A phenylalanine on a loop, with several aspartates nearby, marked one side of the binding site on a Streptomyces anti-sigma factor antagonist. The other side was helical and mixed leucines with polar residues and an arginine.

Target sequence: MAAEDAPVPEAAAGPEHGGPYVVRVSGDMDLDHAAELRATLAEALAQAPEGAEIIVDLRNSSFCDSSGLNTLLDARRQALQAGHVLRLAAPSHQLLRLLELTGSSGSFPLDAAVPG

Starting minibinder, 94 residues: MSLRELLDRALEAVREEGVSPELLRILISMVVSADMLEEEPDPRRRRKYRRSVLRAARIAREEIERRVSGLPPEVRELLARLVEEAYEQAKRAR

Co-folded model of the target and the binder:
Amino acid sequence: MAAEDAPVPEAAAGPEHGGPYVVRVSGDMDLDHAAELRATLAEALAQAPEGAEIIVDLRNSSFCDSSGLNTLLDARRQALQAGHVLRLAAPSHQLLRLLELTGSSGSFPLDAAVPG
Amino acid sequence: MSLRELLDRALEAVREEGVSPELLRILISMVVSADMLEEEPDPRRRRKYRRSVLRAARIAREEIERRVSGLPPEVRELLARLVEEAYEQAKRAR
Repeated sequence: MAAEDAPVPEAAAGPEHGGPYVVRVSGDMDLDHAAELRATLAEALAQAPEGAEIIVDLRNSSFCDSSGLNTLLDARRQALQAGHVLRLAAPSHQLLRLLELTGSSGSFPLDAAVPG
Repeated sequence: MSLRELLDRALEAVREEGVSPELLRILISMVVSADMLEEEPDPRRRRKYRRSVLRAARIAREEIERRVSGLPPEVRELLARLVEEAYEQAKRAR
């Protein structure tokens, strides 16, 4: 008794068919935490399915300095090289100002909240 | 002249001088934090913004003195003025 033509379960196939890969960042994106942030983002890049968008959820990260911005920009470059688009969700007002003034507003697609 | 106006003048002045993108981001982050400090009512966030300005100003002073020695004197003075104004503003804020 076998399901002779059952389709491959595509619901488990991953984000390129149904959703993005979400990484949640908690805490400050500053000089003191840059190494942790870099490691977190590198792990997301390594684990994201091929072709997936990566969403960095920032709703619990209200502070960012130049070191945090540098880390995000580095992760963006690495994501592009690996074939991913890196998006920011729920960026703080401070981060939005920093992106604007550094000329980096176009570097990241932005969302008010993590989609779906 | 506001810190933002001073920053705009500084960024324009260094456009043709080859200043590192890292120094520019430090200066911009310093001014953004100073602006946030001006409007922030929460003491915890105020302390965080104040600390950020003071730290960025110290780093920027060192970078200006050590690594941008080839800048024209008037440009170096403009950068120093920006950093000092931000530092003094943050020192007065409690």

The binder's third helix lay against that phenylalanine, F63, and the target's D28 and D32. Its second helix ran along the helical side, where R4 also reached in from its first. Every structure and effect on binding described here was computed by a predictive model, and none was measured. Each design was made from the best so far, called the baseline.

## Design 1: R4Q+V32L

Binder residue R4 touched the target's L101 and lay near the like-charged R97, against which binder V32 rested. Once R4Q+V32L was introduced, the predicted interaction persisted essentially unaltered. Q4 made no steady contact, while L32 reached target R97, L98 and L101. Gains and losses may have cancelled, and the starting design remained the baseline.

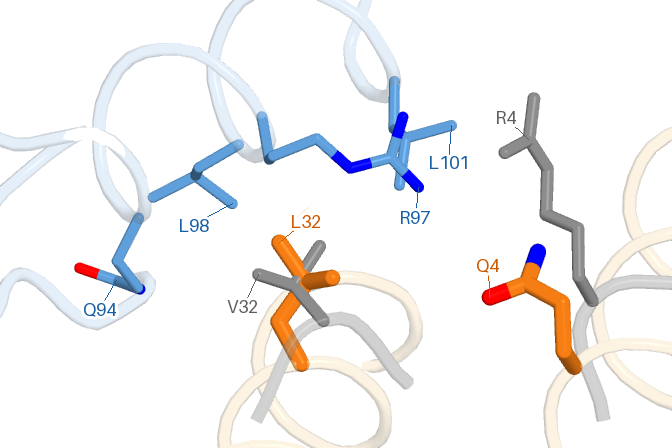
R4Q+V32L beside target Q94, R97, L98 and L101, with old side chains gray, new ones orange and target residues blue. Throughout, dashed lines are the polar contacts of just the one model drawn; the text counts only contacts that most of the models share.

## Design 2: R4W

Tryptophan replaced the same arginine beside target R97 and L101. There was reason to expect that R4W made binding much weaker, and it was discarded. W4 touched both residues and removed the like-charge pairing, so the contacts did not explain the loss.

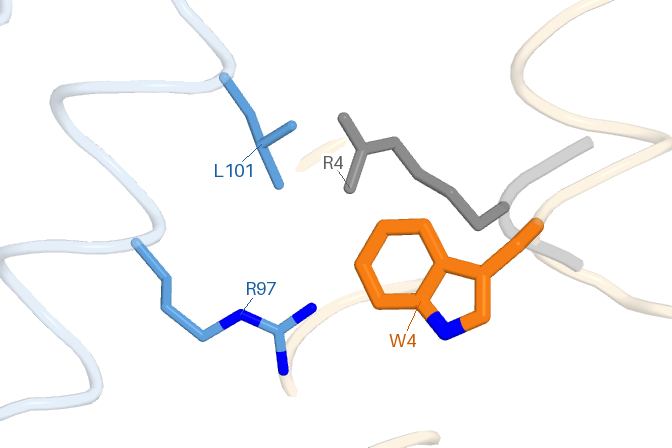
R4W beside target R97 and L101.

## Design 3: R25V

R25, on the binder's second helix, lay across target L69, N70 and L73 and hydrogen-bonded to N70. R25V left a far weaker predicted binder and was dropped. The binder could no longer be placed reliably, perhaps because valine lacked both the reach and the hydrogen-bond donors of arginine.

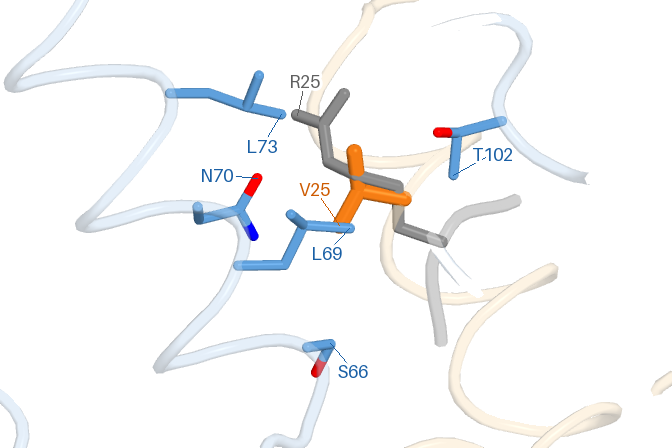
R25V beside target S66, L69, N70, L73 and T102.

## Design 4: R4D

Aspartate reversed the charge of binder R4, next to target R97 and L101. With R4D in place, the modelled interaction was about as strong as before, and the baseline stood. D4 only grazed R97, while binder V32 gained contact with target L98. The neighboring positive charges had apparently cost little.

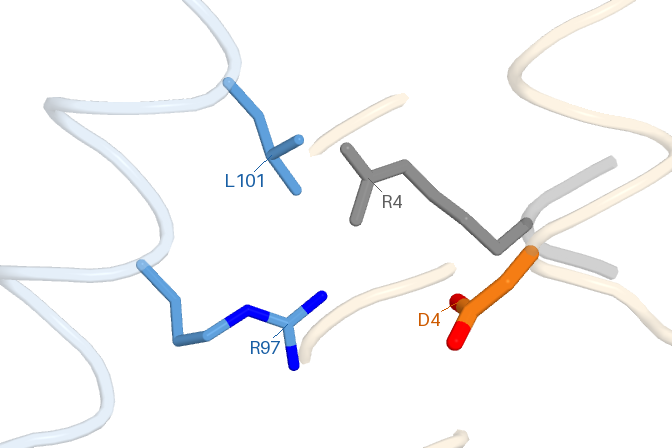
R4D beside target R97 and L101.

## Design 5: M36F

M36, on the binder's second helix, rested against target H93 and Q94. M36F was expected to make binding stronger, and this design became the baseline. F36 kept both contacts and added R97, probably because its flat ring offered a broader surface to these side chains.

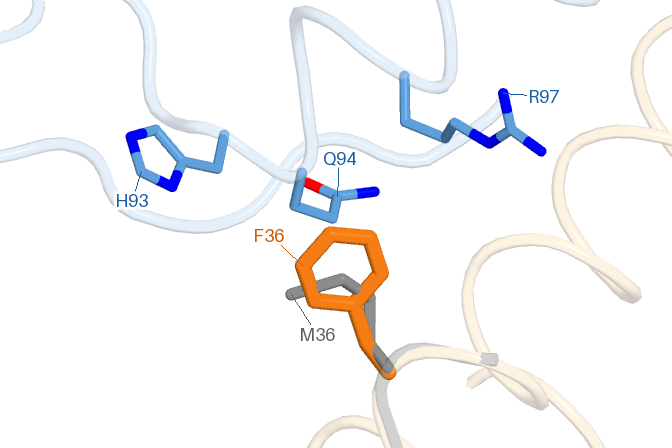
M36F beside target H93, Q94 and R97.

## Design 6: R45Y

R45, on the binder's third helix, only brushed target S62. R45Y left the binder weaker in the prediction and was not kept. Tyrosine made the same marginal contact, so the cause was unclear, although losing positive charge near an acidic loop may have mattered.

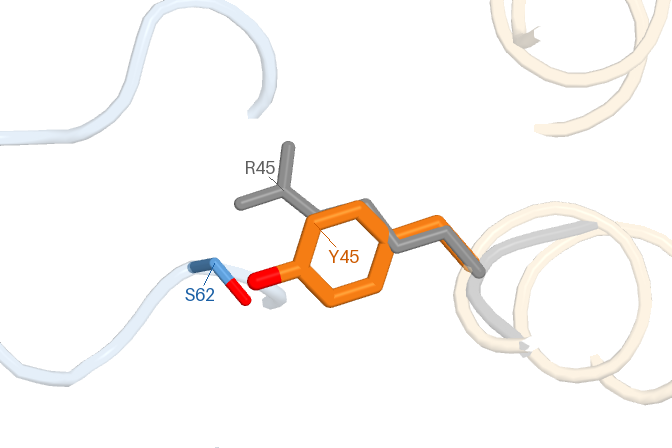
R45Y beside target S62.

## Design 7: K48Y

Binder K48 lay against target F63 and formed a salt bridge with D28. Once K48Y was introduced, the computed interaction weakened sharply, and lysine was retained. Y48 touched both residues and hydrogen-bonded to target D30, but a neutral hydroxyl was apparently a poor replacement for a positive charge.

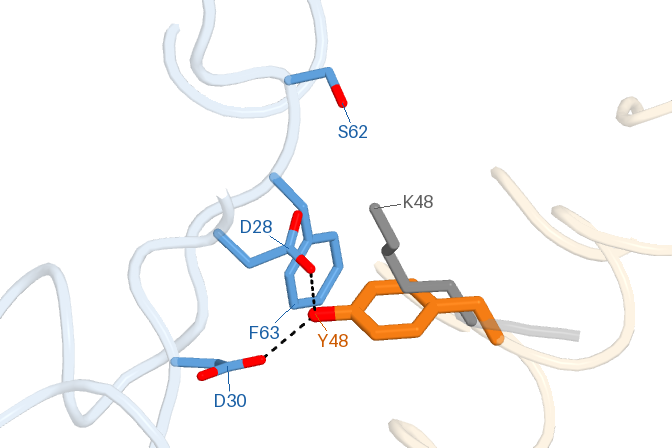
K48Y beside target D28, D30, S62 and F63.

## Design 8: R25Q+Y49H

In the baseline, binder R25 touched target L69, L73 and T102 and hydrogen-bonded to N70, while binder Y49 met F63. There was reason to expect much weaker binding from R25Q+Y49H, which was set aside. No dependable binding arrangement emerged. The resemblance to R25V suggested a need for arginine, although Y49H could have contributed.

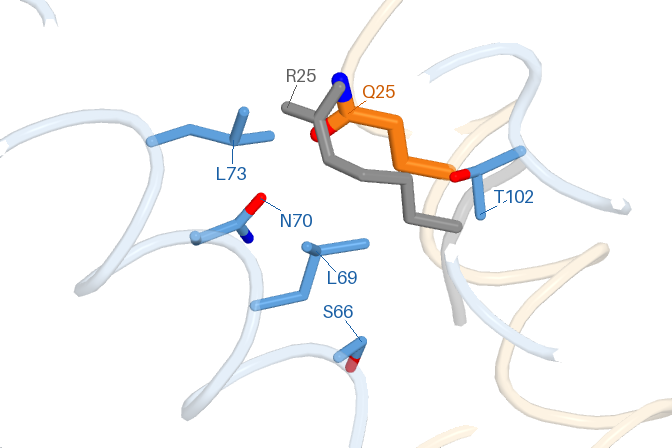
R25Q beside target S66, L69, N70, L73 and T102.

## Design 9: F36T+K48Q

Binder F36 covered target H93, Q94 and R97, and binder K48 touched F63 and paired with D28. F36T+K48Q left a much poorer predicted binder and was rejected. T36 reached only Q94, and Q48 scarcely met D28. New salt bridges, from binder D35 to target R97 and binder R45 to target D28, seemingly could not offset losing the ring and the charge together.

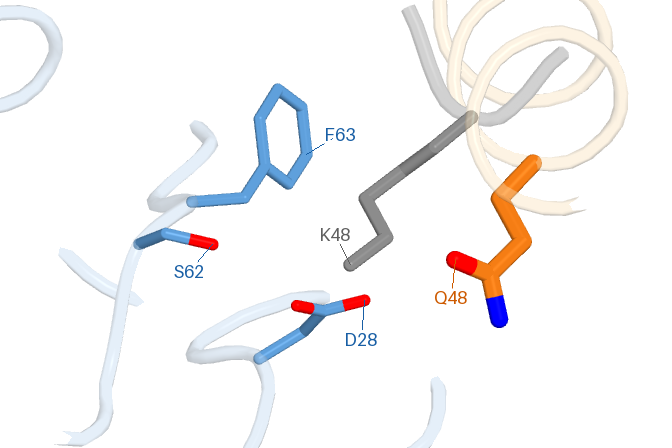
K48Q beside target D28, S62 and F63.

## Design 10: I26A+F36M

Binder I26 grazed target S66, while F36 lay against target H93, Q94 and R97. With I26A+F36M introduced, the predicted interaction weakened greatly, and the baseline was kept. A26 still grazed S66, but the restored methionine touched only Q94. Undoing M36F probably explained some of the loss, while the share of I26A was unknown.

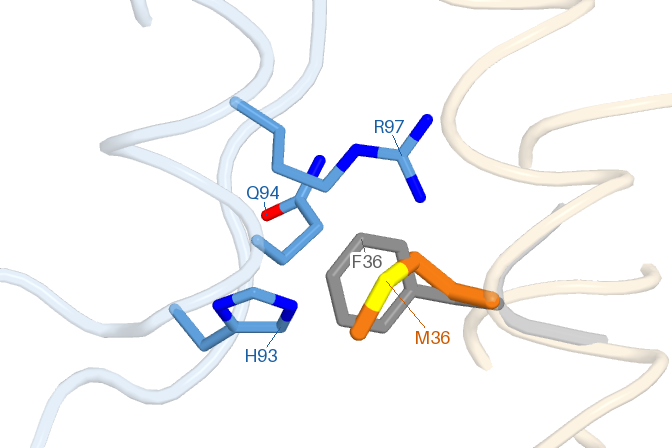
F36M beside target H93, Q94 and R97.

## Design 11: V32Y

Binder V32 sat against target R97 and L98. V32Y was expected to make binding far weaker and was dropped. The complex could not be modelled with confidence. Since leucine had been tolerated alongside R4Q, the larger, more rigid tyrosine may have exceeded the available space.

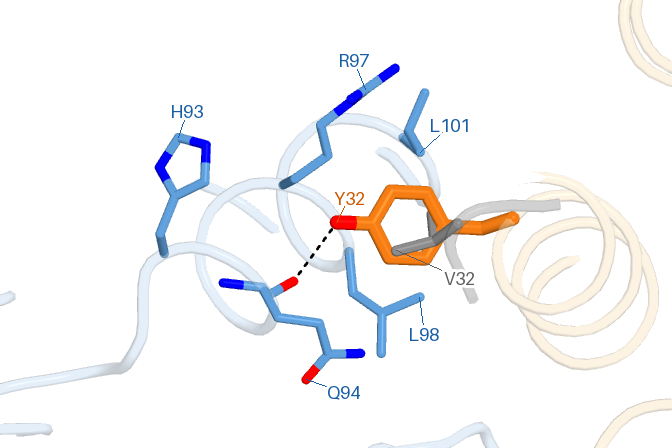
V32Y beside target H93, Q94, R97, L98 and L101.

## Design 12: I26L+S33Q

On the binder's second helix, I26 and S33 made only glancing contact with target S66 and F63, respectively. I26L+S33Q left a stronger predicted binder, and both substitutions joined M36F in the baseline. L26 remained peripheral, whereas Q33 settled against F63 and binder K48 gained a salt bridge to target D30. Glutamine's longer reach was a plausible reason, but neither substitution was tested alone.

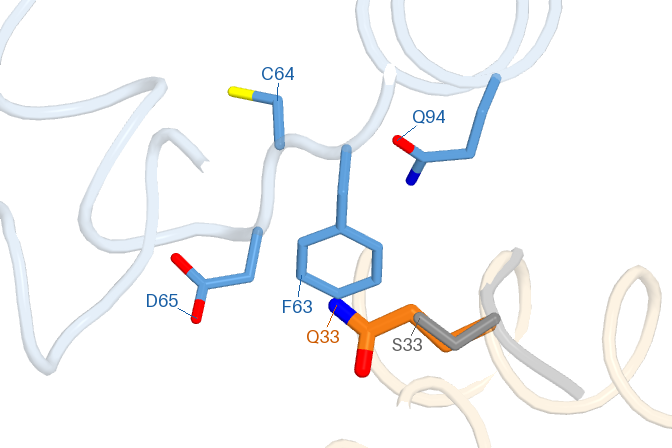
S33Q beside target F63, C64, D65 and Q94.

## Design 13: F36L

Binder F36 now touched target Q94 and R97. Once F36L was introduced, the modelled interaction weakened, so phenylalanine stayed. L36 kept only Q94, and binder R45, K48 and S52 lost their respective links to target S62, D30 and F63. Hydrophobicity without the ring's reach appeared insufficient.

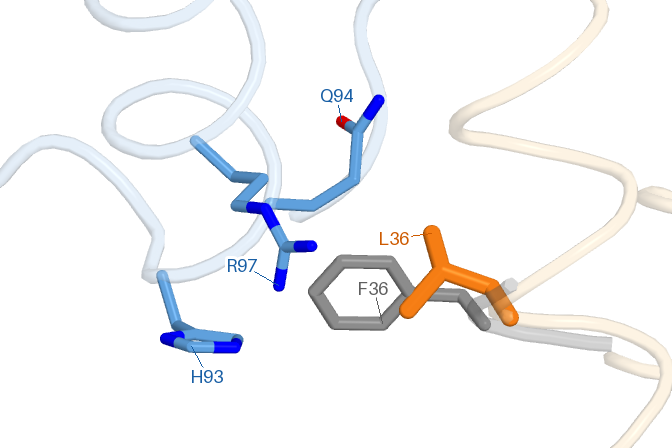
F36L beside target H93, Q94 and R97.

## Design 14: K48A+R55L

Binder K48 touched target F63 and paired with D28 and D30, while binder R55 touched target L31 and paired with D32. There was reason to expect that K48A+R55L made binding much weaker, and it was discarded. A48 lost steady contact and L55 merely brushed L31. Removing these salt bridges probably outweighed a new one between binder R51 and target D32.

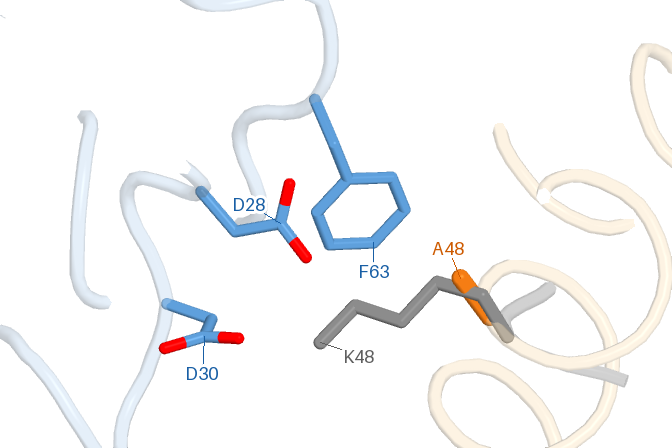
K48A beside target D28, D30 and F63.

## Design 15: R4E+F36N

Binder R4 lay by target L101 and R97, and binder F36 against Q94 and R97. R4E+F36N left the binder with lower predicted affinity and was not adopted. E4 formed a salt bridge with R97, but N36 hardly reached Q94. The new charge pair apparently did not make up for the missing ring.

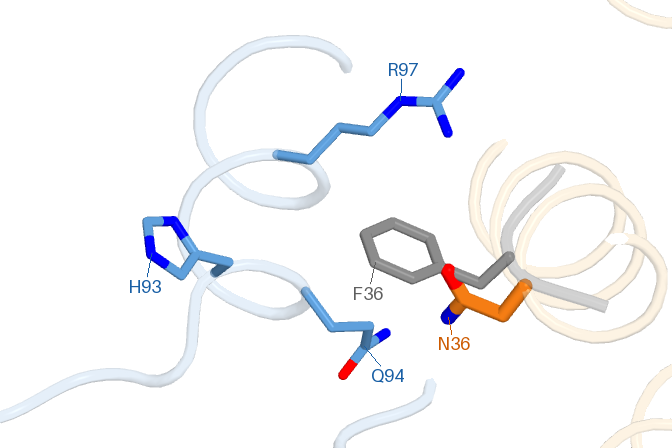
F36N beside target H93, Q94 and R97.

## Design 16: E22S+S29R

Binder E22 skimmed target N70, while binder S29 sat against S66 and hydrogen-bonded to its backbone. Once E22S+S29R was introduced, the predicted interaction weakened severely, and the baseline stood. The binder's placement became uncertain. Arginine may have been too large for serine's close approach, although E22S could not be excluded as a cause.

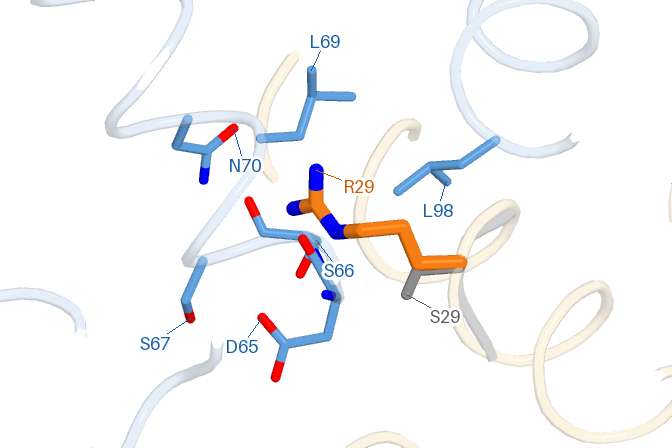
S29R, with the variant laid onto the baseline's pose, beside target D65, S66, S67, L69, N70 and L98.

## What the predictions favored

Design 12 was the best overall. It carried I26L+S33Q+M36F and was predicted to bind far better than the starting design.

Final sequence: MSLRELLDRALEAVREEGVSPELLRLLISMVVQADFLEEEPDPRRRRKYRRSVLRAARIAREEIERRVSGLPPEVRELLARLVEEAYEQAKRAR

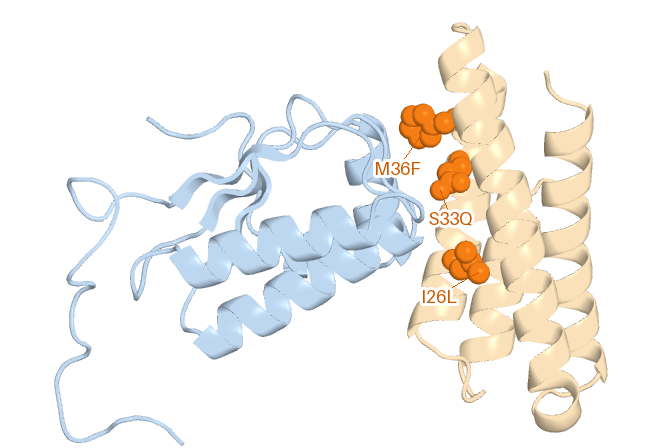
The final complex, with the target pale blue, the binder pale orange and side chains that differ from the start as orange spheres.

Facing the target's acidic D28, D30 and D32, the predictions favored positive side chains on the binder's third helix, namely K48 and R55, with R45 nearby at target S62. Target F63 was surrounded by binder Q33, K48, Y49 and S52, although the benefit of Q33 was seen only together with L26.

On the binder's second helix, they favored phenylalanine at position 36 against target Q94 and R97, and arginine at 25 to span L69 and L73 and hydrogen-bond to N70. A modest aliphatic side chain suited position 32, and a small hydrogen-bonding one probably suited 29. Binder I28 covered target L101 and T102 but was never varied.

The predictions argued against removing the third helix's interfacial positive charges, shortening R25, giving up the ring at 36, or placing bulky residues at binder positions 32 and probably 29. At position 4, tryptophan was strongly disfavored, and reversing the charge to complement target R97 brought no evident gain.